User: The target is a RidA family protein from Anaerobiospirillum.

Target sequence: MSTKFKPVKSDKAPPAIGPYSCALDANGTIYLSGQLPIDENGSMPETVIEQAARCLLNIKHLLEAAGLHMDNVVKTTVFITNMDDFDTVNSVYKRYFIPPYPARCCVEVSRLPKGAKVLIDCTAVR

Starting nanobody, numbered sequentially: EVQLVESGGGLVQPGGSLRLSCTASGMVSGDYFMGWYRQAPGNQRELAATIDTDGIPIYADSVKGRFTISRDKNTVYLQMNSLKPEDTAVYYCHLLIFLGPGSTKSYWGQGTQVTVSS

Backbone model:
């Protein structure tokens, strides 16, 4: 069966490390996997500020590989391991979007992969 | 290359005050956060306070109302009032620079000890 989806990859974002796509273009809707705060070499910064910035930079790079911008993002979900970090993450987050902002969920979880403090996914539309 | 030089730590009694300073040696331009993280023995390094290029501060909940961060050019100051034994830690100056698309750069100071002991 032929697929109706087109994979999206960027050399400036980490490759998939399991049975998932980094992003898929499904007829103009771009679904991104949750972006761990790791660079293209697999390194993860220590602080919540750096991790939030890295998640968002990975999203930006994947969207750019699809010919899109952060302005195409319509929905985000922010996962954090400590809700006390919400204001810090939000201060970084605001640097990547302009009004109208994407719809957003933010939730606290017990753990994230690789001991990450932040993970962000999004959906974008051409 | 940017270097961060901290000063102002020491030993104080509970309820006392200290003022930390951190100066970035070198040109720092563009968007950044500059501020302080702290690490008590056996714990992970945690944010105390940081301030962005627009002068907007972010504080950890544990220090709000007691700590004040400010910036003058390449120097940030952390005024720590009403100090508690729980504030005992090594305080590290941190600079996070947002470079062009796809890049950030992080710098850490050597750390300065703050001890609050009765």
């Amino acid at each position: 069966m032929s697929t109706k989806f087109k994979p999206v990859k960027s050399d400036k974002a980490p490759p998939a490390i399991g049975p998932y796509s980094c992003a898929l273009d499904a007829n103009g809707t771009i679904y991104l996997s949750g972006q761990l705060p790791i660079d293209e070499n697999g390194s993860m910064p220590e602080t919540v500020i750096e991790q939030a910035a890295r998640c968002l930079l990975n999203i930006k790079h994947l969207l750019e590989a699809a010919g899109l911008h952060m302005d195409n993002v319509v929905k985000t979900t922010v996962f954090i391991t400590n809700m006390d970090d919400f204001d810090t993450v939000n201060s970084v987050y605001k640097r990547y979007f302009i009004p109208p902002y994407p719809a957003r969920c933010c939730v606290e979880v017990s753990r994230l992969p690789k001991g990450a403090k932040v993970l962000i996914d999004c959906t974008a539309v051409r | 290359e940017v270097q961060l030089v901290e000063s102002g730590g020491g030993l104080v009694q509970p309820g006392g005050s200290l003022r930390l300073s951190c100066t970035a040696s070198g040109m720092v331009s563009g968007d950044y956060f500059m501020g302080w993280y702290r690490q008590a023995p056996g714990n992970q390094r945690e944010l105390a306070a940081t301030i962005d290029t627009d002068g907007i501060p972010i504080y950890a909940d544990s220090v709000k109302g007691r700590f004040t961060i400010s910036r003058d050019k390449n120097t940030v100051y952390l005024q720590m009032n009403s100090l508690k034994p729980e504030d005992t830690a090594v305080y590290y100056c941190h600079l996070l620079i947002f470079l062009g698309p796809g890049s950030t750069k992080s710098y850490w100071g050597q750390g300065t000890q703050v001890t609050v002991s009765s």

Expert: All structures and binding outcomes here are computed, and none has been tested experimentally.

User: What do Phe98Tyr and Ser103Tyr in the binder's CDR3 do?

Expert: They are predicted to weaken binding. Phe98 rests against target Arg95, and Ser103 grazes target Leu57. With the tyrosines, the nanobody has no reliable placement. Added bulk may be responsible, but the mutations cannot be judged separately.

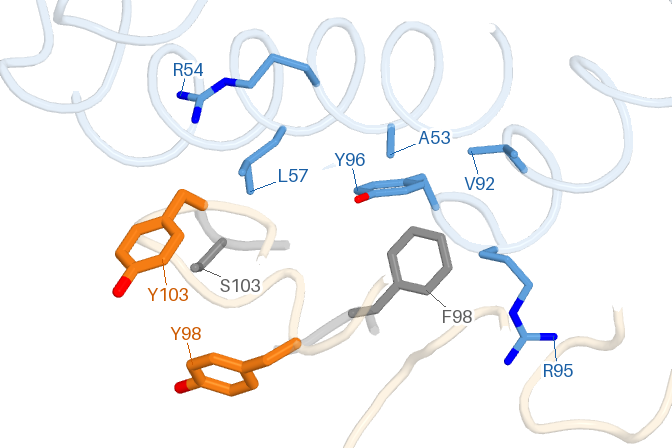
Phe98Tyr and Ser103Tyr near target Leu57 and Arg95, with old side chains gray, new ones orange and target residues blue. Only one of the repeated predictions is pictured each time, with dashes for its possible hydrogen bonds; a bond that most other predictions lack is treated as absent in the text.

User: What about Thr53Lys in CDR2 with His94Val in CDR3?

Expert: Predicted affinity is essentially unchanged, so the starting design stays. Thr53 only brushes target Arg95, and His94 skims target Thr47 and Glu50. Neither replacement makes a lasting contact, while binder Phe98 gains packing against target Val92. Little seems to be lost.

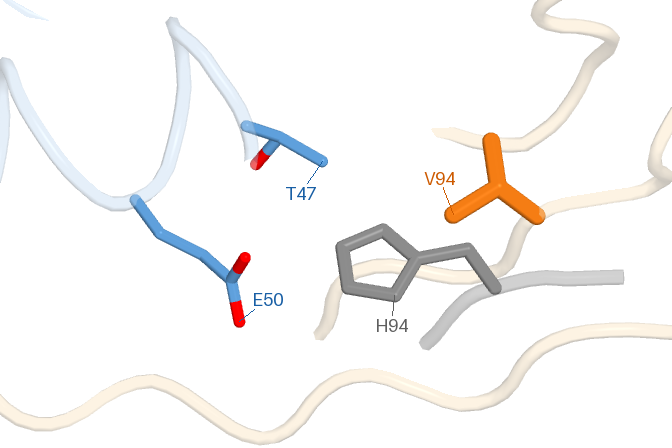
His94Val beside target Thr47 and Glu50.

User: And Tyr32Asp in CDR1 with Leu96Asp in CDR3?

Expert: This variant is expected to reduce affinity, and no convincing complex emerges. Tyr32 hardly reaches target Arg95, but Leu96 lies against target Ile49 and Glu50. Aspartate there would replace a hydrophobic contact with a negative charge beside Glu50, a plausible cause.

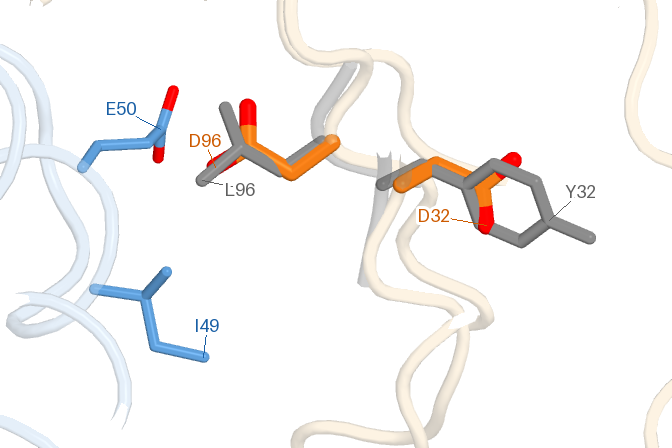
Leu96Asp and Tyr32Asp laid onto the earlier pose, with target Ile49 and Glu50.

User: How do Thr50Asp in CDR2 and Ser106Glu in CDR3 fare?

Expert: Predicted affinity decreases, and the binding mode becomes uncertain. Thr50 lightly touches target Ile49, while Ser106 hydrogen-bonds to target Glu50. Glutamate would probably repel that partner, and aspartate is a poor neighbor for isoleucine.

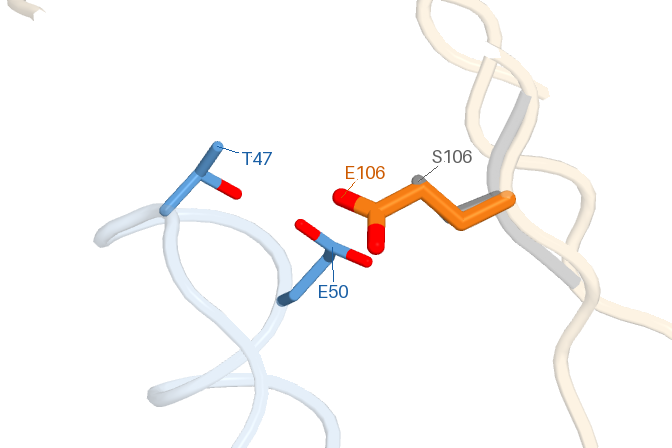
Ser106Glu laid onto the earlier pose, near target Thr47 and Glu50.

User: What happens with His94Ala and Phe98Trp?

Expert: The pair is predicted to weaken binding, leaving no dependable pose. His94 makes only marginal contacts and was replaceable by valine, so suspicion falls on tryptophan, which may be too large for the place beside target Arg95.

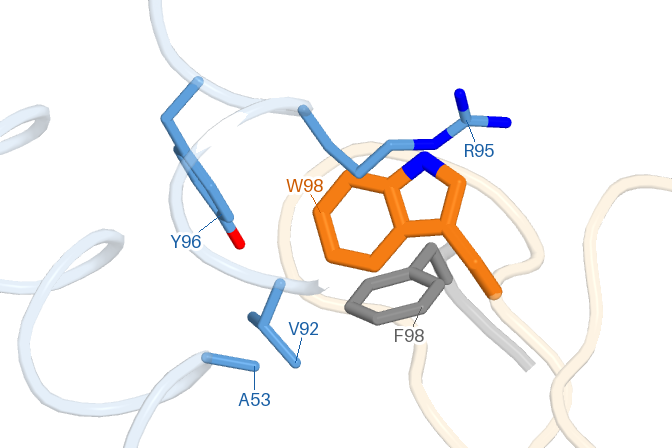
Phe98Trp among target Ala53, Val92, Arg95 and Tyr96.

User: What about Phe33Gln in CDR1 with His94Asn?

Expert: Affinity is expected to fall. Phe33 nestles among target Ile49, Ser91, Val92 and Arg95, and the variant finds no clear docking position. Polar glutamine likely covers this partly hydrophobic patch poorly, though Asn94 could contribute too.

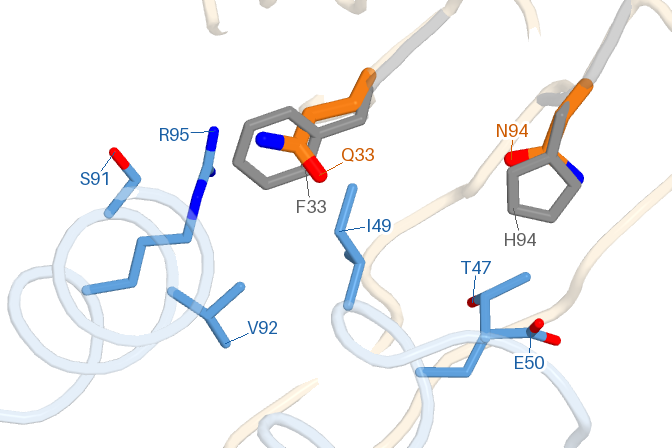
Phe33Gln and His94Asn laid onto the earlier pose, near target Ile49, Glu50, Val92 and Arg95.

User: Suppose Phe33Gln comes with Asp52Ser in CDR2?

Expert: Predicted affinity drops here too, without a trustworthy pose. Besides removing the ring, this variant gives up the charge that Asp52 uses to form a salt bridge with target Arg95. Either loss could matter.

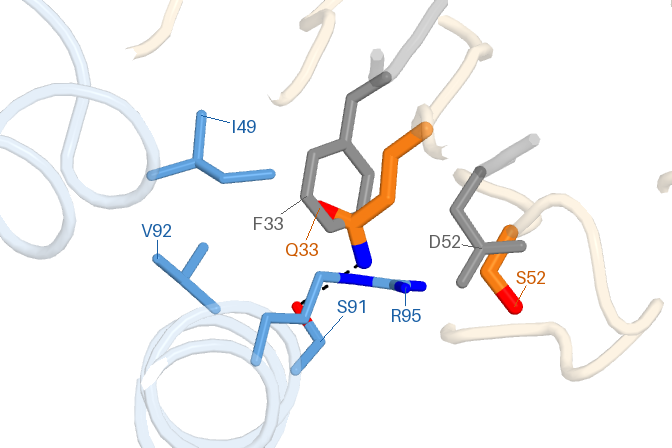
Phe33Gln and Asp52Ser near target Ile49, Ser91, Val92 and Arg95.

User: And Tyr32Asn with Phe33Asp?

Expert: These are expected to reduce affinity, and the complex is again unresolved. Tyr32 offers little direct contact, so the likelier problem is exchanging Phe33 for a charge facing target Ile49 and Val92. Nearby target Arg95 apparently cannot compensate.

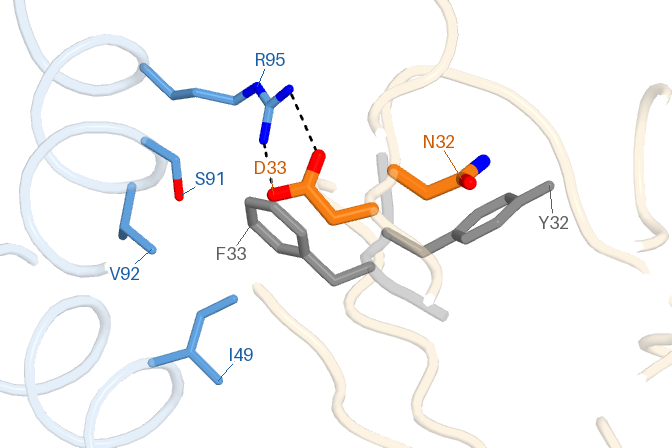
Phe33Asp and Tyr32Asn with target Ile49, Val92 and Arg95.

User: What do Thr53Asp and Phe98Leu do?

Expert: They are predicted to strengthen binding greatly, making this the best design so far. Where threonine merely brushed target Arg95, Asp53 forms a salt bridge, and Leu98 preserves the packing against that arginine. Binder Asp54 also pairs with Arg95, and Asp52 now leans on it. Binder Phe33 loses contact with Arg95, and Ile58 with target Thr88. Surrounding the arginine's positive charge with carboxylates plausibly outweighs those losses, although neither mutation is tested alone.

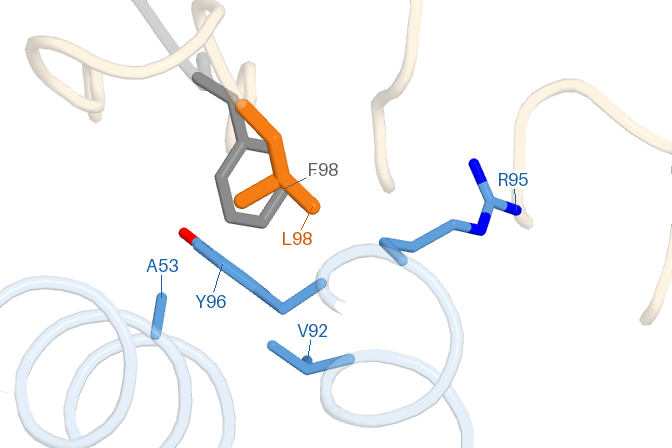
Phe98Leu among target Ala53, Val92, Arg95 and Tyr96.

User: With those carried forward, what about Asp52Ile and Ser103Arg?

Expert: Predicted affinity decreases sharply, and no credible pose remains. Isoleucine cannot replace Asp52's salt bridge to target Arg95. Arginine also puts a long, charged side chain where Ser103 just reaches hydrophobic target Leu57.

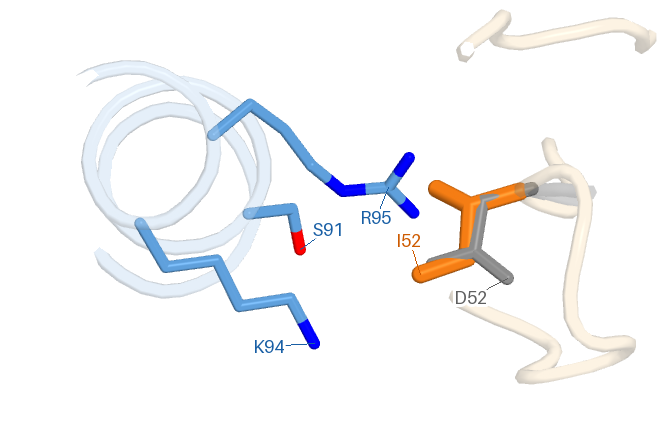
Asp52Ile laid onto the earlier pose, near target Ser91, Lys94 and Arg95.

User: How about Pro101Leu and Gly102Glu in CDR3?

Expert: This pair is expected to enhance affinity substantially and joins the best design so far. Pro101 sits against target Lys60, with a backbone hydrogen bond to it, whereas Leu101 lies against target Arg95 and Tyr96. Gly102 only skims target Leu57 and His61, but Glu102 forms a salt bridge with Lys60. The loop thus seems to gain hydrophobic packing while keeping hold of the lysine, despite bringing Glu102 close to the like charge of target Glu64.

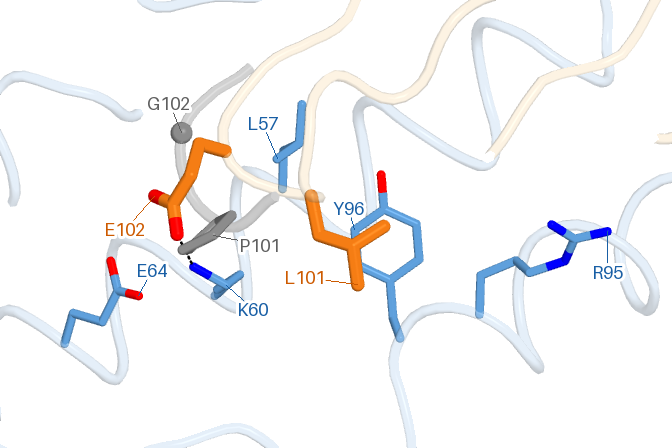
Pro101Leu and Gly102Glu with target Lys60, Glu64, Arg95 and Tyr96.

User: What do Phe33Met and His94Thr do on that background?

Expert: They are predicted to weaken binding markedly. Phe33 spans target Ile49, Ser91 and Val92, while methionine retains only Val92. His94 now packs against target Glu50, a contact threonine loses. Binder Asp53 and Leu101 also let go of target Arg95. New contacts from binder Thr50 to target Ile49 and binder Asp52 to target Lys94 apparently cannot make up for this.

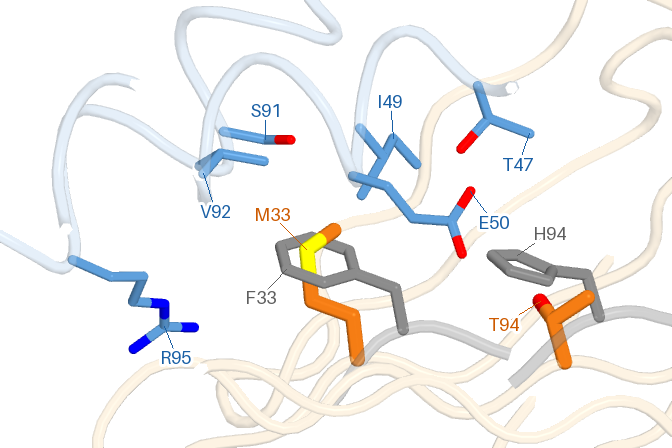
Phe33Met and His94Thr near target Ile49, Glu50, Ser91 and Val92.

User: And Tyr32Glu with Leu101Glu?

Expert: Predicted affinity falls steeply. Glu32, like tyrosine, scarcely meets target Arg95. Glu101 leaves target Arg95 and Tyr96 to rest against Lys60, so the lost leucine packing is the likelier explanation.

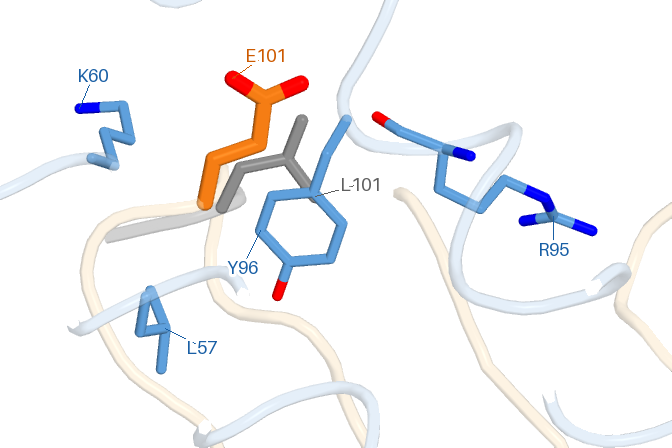
Leu101Glu with target Lys60, Arg95 and Tyr96.

User: What about Leu96Val with Leu98Phe?

Expert: Predicted affinity holds about level, and neither mutation is kept. Val96 maintains contact with target Ile49 and Glu50, while Phe98 keeps target Arg95 and adds Val92. Binder Asp52 trades its Arg95 salt bridge for a hydrogen bond to target Ser91, and binder Asp31 gains packing on Arg95. Binder Arg45 and His94 lose packing against target Glu46 and Glu50, respectively. Tolerance of phenylalanine hints that Asp53 drove the gain from Thr53Asp and Phe98Leu, though Val96 clouds the comparison.

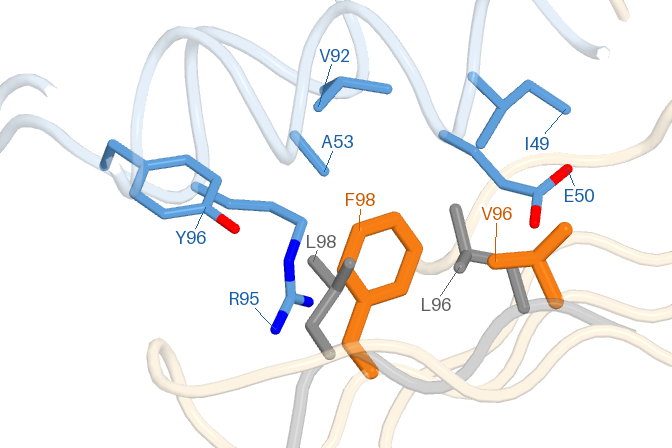
Leu98Phe and Leu96Val near target Ile49, Glu50, Val92 and Arg95.

User: How do Phe33Leu and Ile56Val, in CDR2, fare?

Expert: They are expected to reduce affinity considerably. Leu33 only grazes target Ile49, Ser91 and Val92, which phenylalanine covers well. Position 56 stays marginal beside target Lys94, and binder Asp52 gains a salt bridge to that lysine. Hydrophobicity alone seems insufficient at position 33 without the ring's size and shape.

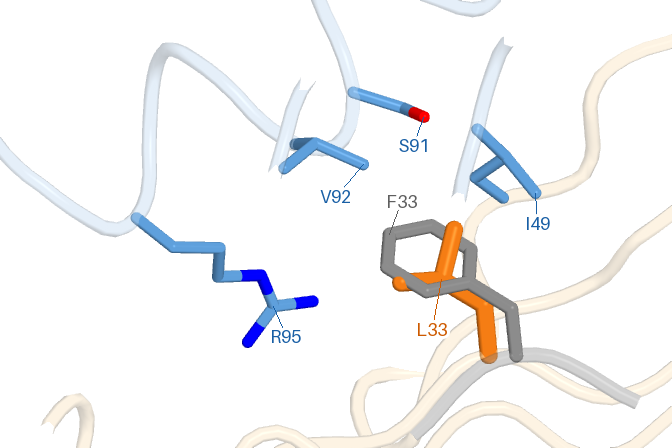
Phe33Leu facing target Ile49, Ser91 and Val92.

User: And Asp31Tyr in CDR1 with Leu101Tyr?

Expert: A large decrease in affinity is predicted. Tyr31 lies against target Arg95 but cannot form Asp31's salt bridge. Tyr101 keeps target Tyr96 while exchanging Arg95 for Lys60. Both changes plausibly loosen the hold on the arginine.

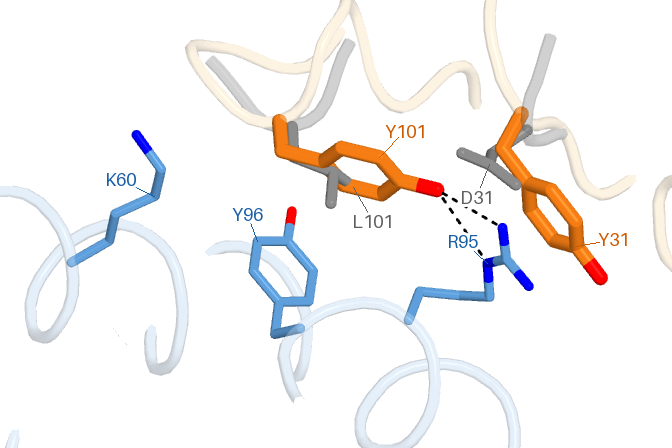
Leu101Tyr and Asp31Tyr near target Lys60, Arg95 and Tyr96.

User: Which design is best overall?

Expert: The one carrying Thr53Asp, Phe98Leu, Pro101Leu and Gly102Glu. It has a confidently modelled interface and much higher predicted affinity than the start.

Its sequence: EVQLVESGGGLVQPGGSLRLSCTASGMVSGDYFMGWYRQAPGNQRELAATIDDDGIPIYADSVKGRFTISRDKNTVYLQMNSLKPEDTAVYYCHLLILLGLESTKSYWGQGTQVTVSS

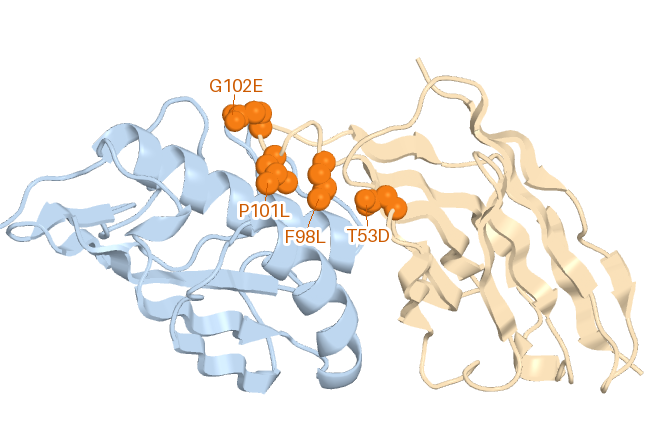
The final complex, with the target pale blue, the binder pale orange and changed side chains as orange spheres.

User: What does this target want from a binder?

Expert: The predictions favor surrounding target Arg95 with acidic side chains at binder positions 31, 52 and 53, plus hydrophobic packing from leucine or phenylalanine at 98 and leucine at 101, which also reaches target Tyr96. They favor Phe33 over target Ile49, Ser91 and Val92, a branched hydrophobic residue at 96 against target Ile49 and Glu50, and Glu102 facing target Lys60.

Binder Ser106 hydrogen-bonds to target Glu50. In the framework, Arg45 pairs with target Glu46, while Tyr37 and Trp108 cover target Thr47, though these are never varied.

Since mutations come in pairs, individual blame is tentative, but the predictions disfavor replacing Phe33, placing acids beside target Glu50, removing the charge at 31 or 52, and putting tyrosine or tryptophan at 98, glutamate or tyrosine at 101, or bulky residues at 103.